# Fitting a minibinder to a Brachyspira Panacea domain

How can a small helical protein grip a surface that mixes greasy side chains with charged ones? It must shield nonpolar groups from water without leaving polar groups stranded. The target here is an antitoxin SocA-like Panacea domain-containing protein from Brachyspira, and the binder has 66 residues.

Target sequence: MSFYIKLCYEILEIFIIEDKYKNAVHYIIDKCKNPYKLGSIKLNKILLFTDGILLRKTGKTLTEDTYIKRQFGPVPKNILKILNILKNDNAIAIREGEKNNDARLFFSLKEPNISNLSSIEIDALYTFTMHIYNNFKAKEISDISYQFKIWDFLNIGDEVDLYPYFISEEAEITKEDIDWALSV

Starting binder: AKKIEKTLKLLLKKIQETPPKKRFIYEIFAEAFIEEGKELIKSGNVSDEEKKLLLYFINKLEEEIQ

Co-folded model of the target and the binder:
């Protein structure tokens, strides 16, 4: 395979992945009909947990983005780029907060294209979107993202490796655990 | 094996501490790690003690999720 053919493959794959990412973000925003119940924090957490579970179940994330440690949890590095693409396509509108504490508001302007998302990807997106949108405040879902021990060892701006992120070494296996397990 | 055992134990604790309406995140990840634990057992790459510890936490988690 020539160098130019291989480079063309790599460029096409980047566009395909970015297109899936864009469509997934649009899908999330479209499902969240009350924009006051979504915001940037919950959007980022929906992506975090969706990518986390897909990585464990399938070996691949949906977004294939890099996650960065920020104040309120791991954030996809390229989320702002994706939101700008959707805004420039007139697929969404974004209203900025009027004051420091106001959340960003996301409005879906078109039907999202989900034709390039697999059934397992759509199931994960829908499940985390609807549960987080309906049942959690932004602080509550951020607090859950902090439960994983690796979080404590990272600095703001560090890359977050999602595969070990959801594995915990915090719990100790005690003698009592071993004794109970062997007593069967 | 040790990392999965510790993760299962943590998730069991979190589910037990959390009101049912808020358990969703922990339950979904628990289901995934239960499957990983079962696959590790099937691989035969675990000692008898490790197998029993994995099954102990898997069974307790399955009871809590049901």
């Amino acid at each position: 395979m020539s160098f130019y053919i291989k480079l063309c493959y790599e460029i096409l794959e980047i566009f395909i992945i970015e297109d899936k990412y864009k469509n997934a973000v649009h899908y999330i925003i479209d499902k969240c009909k009350n924009p006051y119940k979504l915001g940037s924090i919950k959007l980022n957490k929906i992506l975090l947990f969706t990518d986390g579970i897909l990585l464990r179940k399938t070996g691949k994330t949906l977004t294939e983005d890099t996650y960065i440690k920020r104040q309120f949890g791991p954030v996809p590095k390229n989320i702002l780029k994706i939101l700008n693409i959707l805004k420039n396509d007139n697929a969404i509108a974004i209203r900025e907060g009027e004051k420091n504490n106001d959340a960003r508001l996301f409005f879906s302007l078109k039907e999202p294209n989900i034709s390039n998302l697999s059934s397992i990807e759509i199931d994960a997106l829908y499940t985390f979107t609807m549960h987080i949108y309906n049942n959690f405040k932004a602080k509550e879902i951020s607090d859950i993202s902090y439960q994983f021990k690796i979080w404590d060892f990272l600095n703001i701006g560090d890359e977050v490796d999602l595969y070990p992120y959801f594995i915990s070494e915090e719990a100790e296996i005690t003698k009592e655990d071993i004794d109970w397990a062997l007593s069967v | 094996a040790k990392k999965i055992e510790k993760t299962l134990k943590l998730l069991l604790k979190k589910i037990q501490e959390t009101p049912p309406k808020k358990r969703f995140i922990y339950e979904i990840f628990a289901e995934a790690f239960i499957e990983e634990g079962k696959e590790l057992i099937k691989s035969g790459n675990v000692s008898d003690e490790e197998k029993k510890l994995l099954l102990y936490f898997i069974n307790k988690l399955e009871e809590e999720i049901q």

All structures and binding outcomes are computational estimates, with nothing measured. Each mutant is compared with the parent, the best design so far. Swapped residues always belong to the binder, and the residues they touch belong to the target.

## Alanine in place of Ile25, lysine in place of Tyr26, methionine in place of Glu36

Q: On helix 2, Ile25 meets a nonpolar patch including target Phe49 and Phe128, Tyr26 touches Ile144 and Gln147, and Glu36 pairs with Arg56. What follows when all three change?

A: The mutant is predicted to bind far worse, with no reliable placement on the target. Losing nonpolar contact and a salt bridge together is a plausible cause.

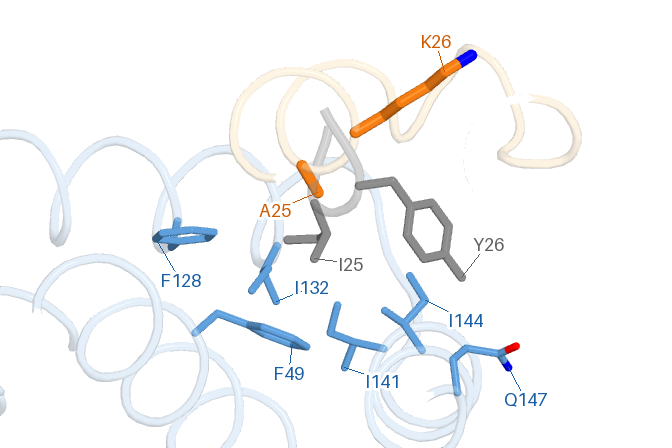
Ala25 and Lys26 overlaid on the parent's pose near target Phe49, Ile144 and Gln147, with old side chains gray, new ones orange and target residues blue. In every panel, a dashed line is a polar contact in that particular model; the discussion ignores those that don't recur across predictions.

## Tryptophan in place of Tyr26

Q: Tyr26 lies against target Ile144 and Gln147. What does a larger ring do?

A: Predicted binding is about the same, so the parent stays. Tryptophan keeps both contacts and reaches target Phe148, apparently to little advantage.

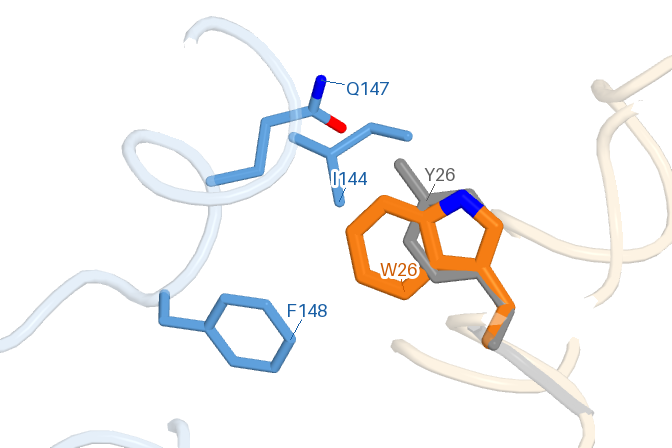
Tryptophan in place of Tyr26, beside target Ile144, Gln147 and Phe148.

## Valine in place of Lys6, leucine in place of Lys22, threonine in place of Ala32

Q: Lys6 on helix 1 touches target Glu169, loop residue Lys22 bonds to Glu140 and the Asn135 backbone, and Ala32 grazes Ile53. How do these uncharged replacements fare?

A: Together they are predicted to bind far worse. Val6 leaves Glu169, Leu22 loses both polar bonds and Thr32 adds little, suggesting that the lysines suit their acidic neighbours better.

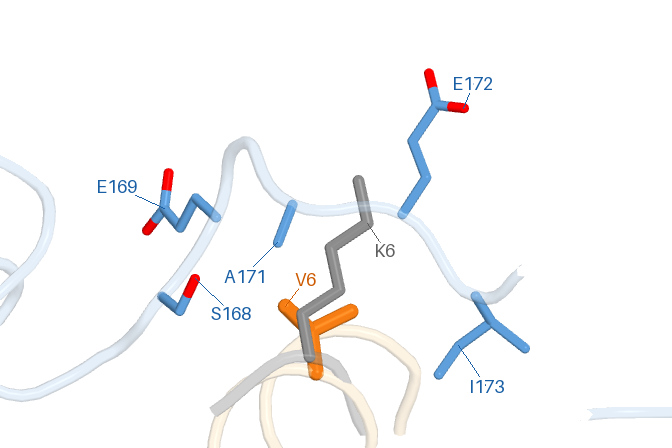
Valine in place of Lys6, beside target Ser168, Glu169 and Ile173.

## Asparagine in place of Ile28, leucine in place of Glu49

Q: Ile28 rests on target Ile53 and Phe128, while Glu49 on helix 3 skims Ile178 and Leu182. What if one turns polar and the other nonpolar?

A: This mutant is predicted to bind better and becomes the parent. Asn28 keeps only Phe128, Leu49 settles against Leu182, and binder Ile25 and Tyr26 reach target Phe148. The added nonpolar contact may help, though neither swap is tested alone.

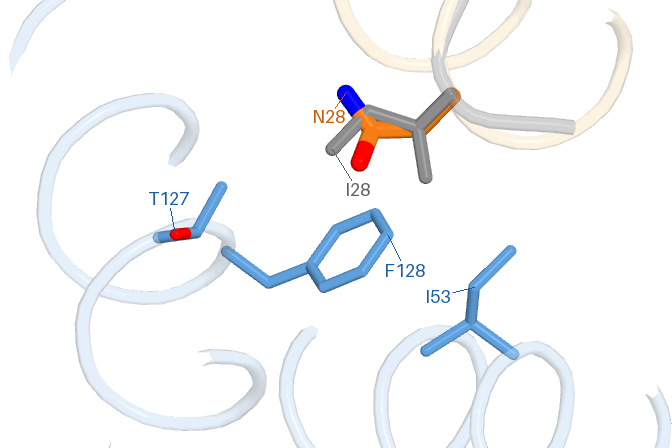
Asparagine in place of Ile28, near target Ile53, Thr127 and Phe128.

## Phenylalanine in place of Leu53, leucine in place of Phe57

Q: Both helix 3 residues touch target Ile173 and Asp177, and Leu53 also meets Ile178 and Ala181. Can they trade side chains?

A: The resulting mutant is predicted to bind far worse. Phe53 loses Ile178 and Leu57 makes no lasting contact, so the placement of bulk seems to matter.

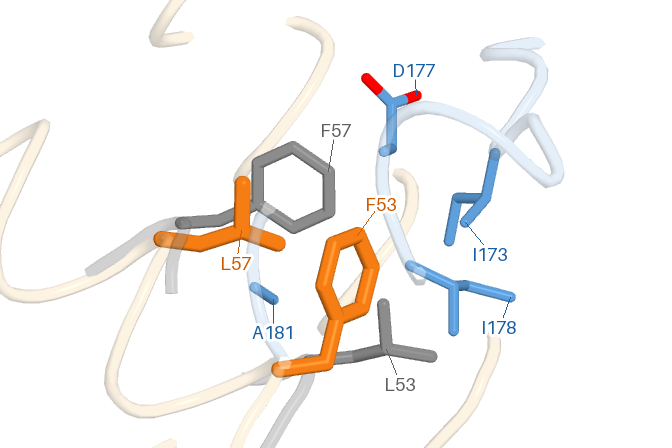
The swaps to Phe53 and Leu57, near target Ile173, Asp177 and Ile178.

## Serine in place of Lys21, leucine in place of Tyr56

Q: Loop residue Lys21 brushes target Asn135, and Tyr56 leans on Trp180 and Ala181. What do smaller side chains do?

A: Predicted binding hardly changes, and neither swap is kept. Ser21 stays marginal, while Leu56 keeps both partners and adds Asp177, so a ring looks dispensable here.

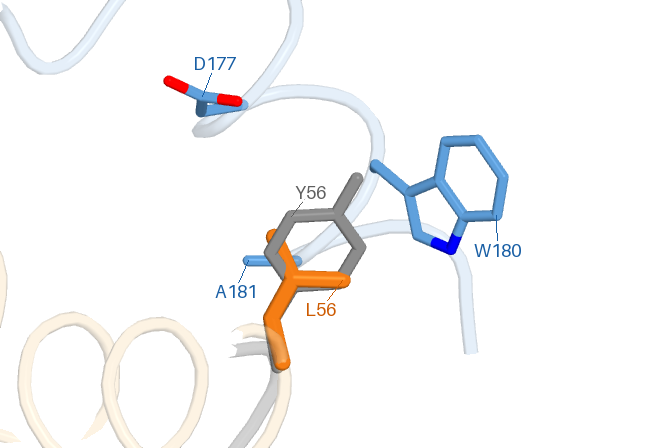
Leucine in place of Tyr56, beside target Asp177, Trp180 and Ala181.

## Valine in place of Phe24

Q: Early in helix 2, Phe24 contacts target Thr127, Phe128 and His131. What happens without its ring?

A: The mutant is predicted to bind better, and Val24 is carried forward. It touches His131 and Phe136, where a compact nonpolar group may fit more easily.

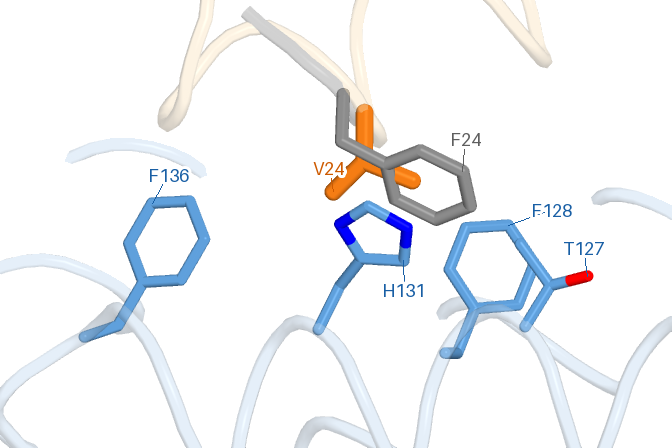
Valine in place of Phe24, near target Phe128, His131 and Phe136.

## Tyrosine in place of Lys6, phenylalanine in place of Lys22

Q: Lys6 lies along target Glu169, Ala171 and Ile173, while Lys22 touches Phe136 and pairs with Glu140. Can aromatic rings serve here?

A: With both rings, the design is predicted to bind far worse and has no dependable pose. Lost attraction to the glutamates may be responsible.

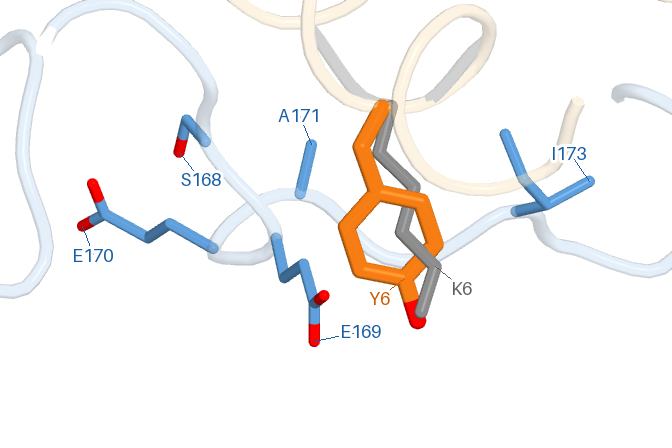
Tyrosine in place of Lys6, overlaid on the parent's pose near target Glu169 and Ile173.

## Arginine in place of Lys22, aspartate in place of Asn28, tyrosine in place of Phe57

Q: Lys22 meets target Phe136 and Glu140, Asn28 touches Phe128, and Phe57 rests on Ile173 and Asp177. How do close chemical relatives compare?

A: This mutant is predicted to bind far worse. Yet Arg22 hydrogen-bonds to the Asn135 backbone, Asp28 to His131 and Tyr57 to Asp177. Stripping water from Asp28 may be costly, and binder Phe29 and Phe33 lose contact with target Arg56 and Phe166, respectively.

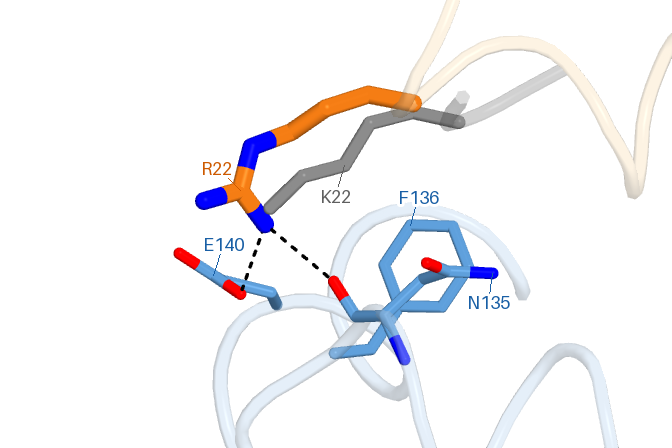
Arginine in place of Lys22, beside target Asn135, Phe136 and Glu140.

## Threonine in place of Lys52, tyrosine in place of Leu53

Q: Lys52 touches target Ala181 and Leu182, and Leu53 sits among Ile173, Asp177, Ile178 and Ala181. What do hydroxyl-bearing replacements do?

A: The mutant is predicted to bind far worse. Thr52 loses Leu182, Tyr53 loses Ile173 and Asp177, and distant binder Ile25 leaves target Ile141 and Ile144. A ring at 53 may shift the whole binder.

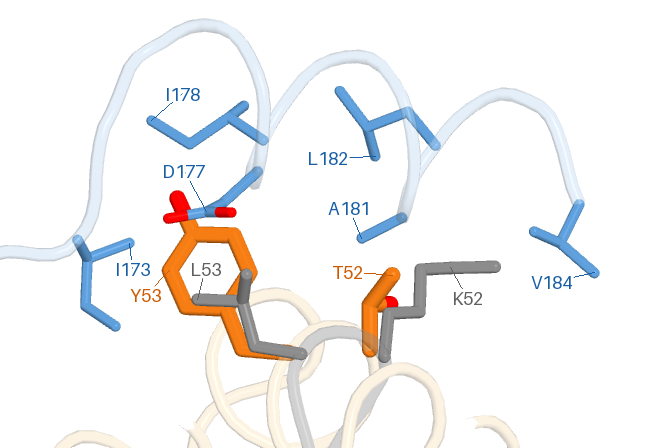
The swaps to Thr52 and Tyr53, near target Ile173, Ile178 and Ala181.

## Leucine in place of Phe29 and Ala32, isoleucine in place of Glu36

Q: Phe29 nestles among target Phe49, Gly52, Ile53, Arg56, Phe148 and Phe166. Ala32 grazes that site, and Glu36 pairs with Arg56. Does an aliphatic face suit it?

A: This version is predicted to bind far worse and cannot be placed reliably. Greasy bulk probably cannot replace the ring and salt bridge.

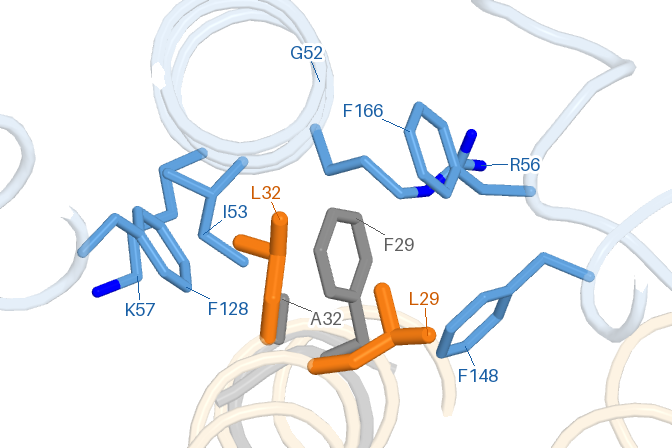
The swaps to Leu29 and Leu32, overlaid on the parent's pose near target Ile53, Arg56 and Phe166.

## Histidine in place of Phe29

Q: Phe29 has target Phe49, Ile53 and Phe166 among its neighbours. Will a different ring do?

A: With this swap alone, the design is predicted to bind far worse, and its pose is uncertain. Smaller and more polar, histidine likely suits this largely nonpolar pocket poorly.

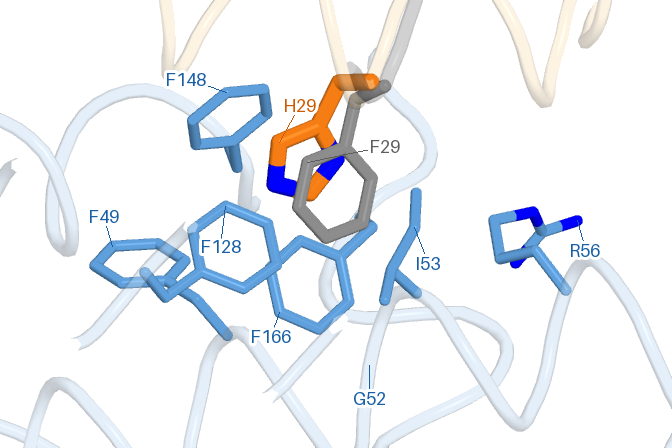
Histidine in place of Phe29, overlaid on the parent's pose near target Phe49, Ile53 and Phe166.

## Glutamate in place of Lys3 and Lys6, lysine in place of Thr7

Q: Lys3 forms a salt bridge with target Glu169, Lys6 lies alongside, and Thr7 hydrogen-bonds to the Ser168 backbone. What does rearranging the charges do?

A: The mutant is predicted to bind far worse, and no convincing complex emerges. The acidic target loop probably repels the new glutamates.

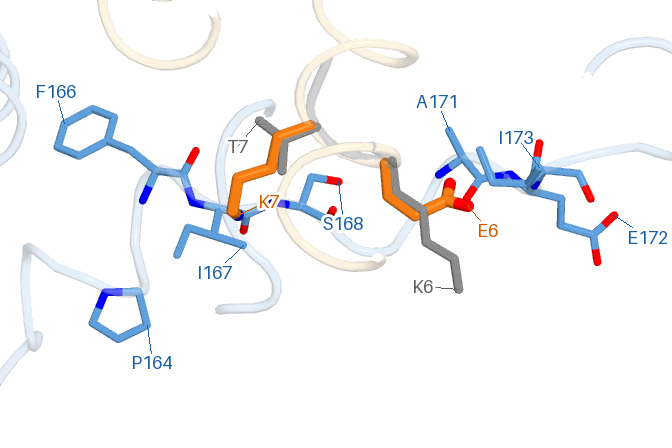
The swaps to Glu6 and Lys7, overlaid on the parent's pose near target Ser168 and Glu172.

## Glutamate in place of Lys9, methionine in place of Glu36

Q: Lys9 bonds to target Asp177 and the Glu172 backbone, while Glu36 pairs with Arg56. What if one charge is reversed and the other removed?

A: The design is predicted to bind far worse, without a trustworthy pose. Neither salt bridge can form, and Glu9 may repel Asp177.

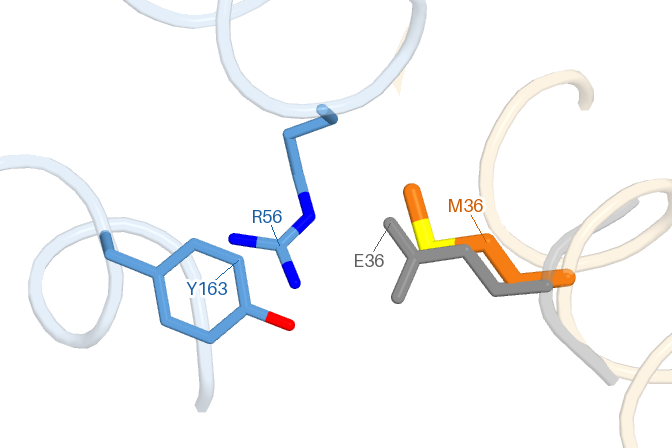
Methionine in place of Glu36, overlaid on the parent's pose near target Arg56 and Tyr163.

## Tyrosine in place of Leu11, valine in place of Ile25 and Tyr56

Q: Leu11 touches target Phe148, Ile25 covers the patch around Phe49 and Ile144, and Tyr56 meets Trp180 and Ala181. What if one grows and two shrink?

A: The mutant is predicted to bind better, and all three swaps enter the parent. Tyr11 hydrogen-bonds to the Phe166 backbone, Val25 retains just Phe49 and Ile144, and Val56 keeps both partners. The new bond may offset reduced packing, but the contributions cannot be separated.

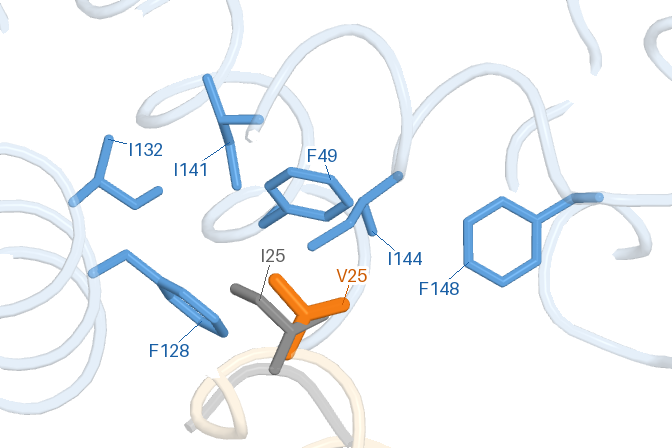
Valine in place of Ile25, near target Phe49, Phe128 and Ile144.

## Arginine in place of Lys6, glutamine in place of Val24, tyrosine in place of Phe33

Q: Lys6 touches target Glu169, Val24 meets Phe128, His131 and Phe136, and Phe33 lies against Arg56, Phe166 and Ile167. What do extra polar groups bring?

A: This mutant is predicted to bind far worse. Arg6 pairs with Glu172, but Gln24 loses steady contact, Tyr33 moves to Ile150, and binder Lys3 and Thr7 lose their polar bonds. Those losses likely outweigh the gain.

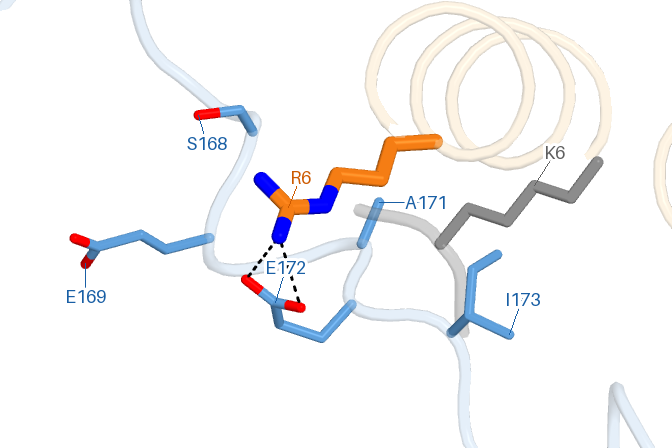
Arginine in place of Lys6, beside target Glu169, Glu172 and Ile173.

## Alanine in place of Phe29

Q: Phe29 contacts target Phe49, Gly52, Ile53, Arg56 and Phe166. How does a methyl group compare?

A: The alanine mutant is predicted to bind far worse and finds no reliable position. It presumably leaves the pocket unfilled.

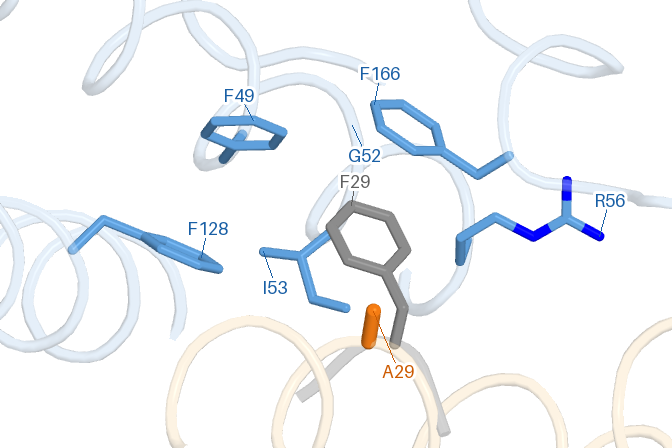
Alanine in place of Phe29, overlaid on the parent's pose near target Phe49, Ile53 and Phe166.

## Serine in place of Phe33

Q: One helical turn along, Phe33 covers target Arg56, Phe166 and Ile167. What does a small polar residue do?

A: The mutant is predicted to bind worse. Ser33 hydrogen-bonds to Arg56, which apparently does not repay the lost ring contacts.

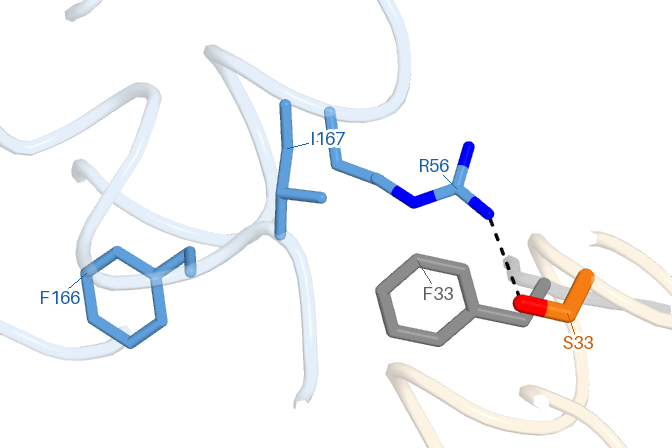
Serine in place of Phe33, beside target Arg56, Phe166 and Ile167.

## The final design

The best design carries Tyr11, Val24, Val25, Asn28, Leu49 and Val56. It is predicted to bind far better than the start, with a confidently modelled interface.

Final binder: AKKIEKTLKLYLKKIQETPPKKRVVYENFAEAFIEEGKELIKSGNVSDLEKKLLLVFINKLEEEIQ

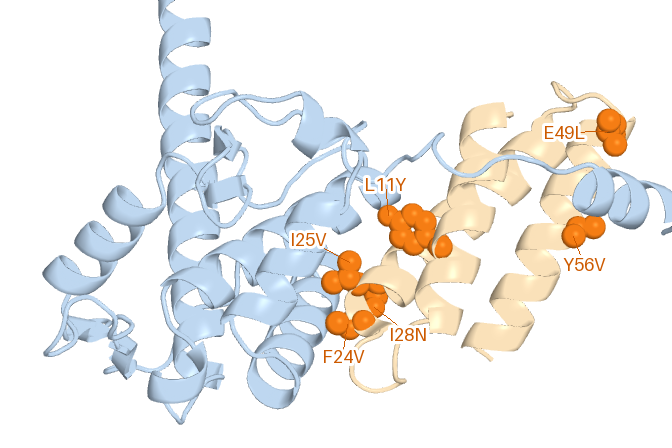
The final complex, with the target pale blue, the binder pale orange and side chains changed from the start as orange spheres.

## What this target wants

The predictions favor phenylalanine at binder positions 29 and 33, against target Arg56 and Phe166. Single swaps support both, especially Phe29.

Around this core, they favor complementary charges: binder Lys3 and Lys6 near target Glu169, Lys9 at Asp177, Lys22 at Glu140 and Glu36 at Arg56. This evidence comes from combined swaps, as does the support for backbone hydrogen bonds from Thr7 and Tyr11 and for nonpolar Leu49, Leu53 and Phe57.

Compact valine is favored at binder position 24 and accommodated at 25 and 56. The models argue against shrinking the central rings, removing or reversing the paired charges, putting a ring at 53, and gaining hydrogen bonds at the expense of the core's packing.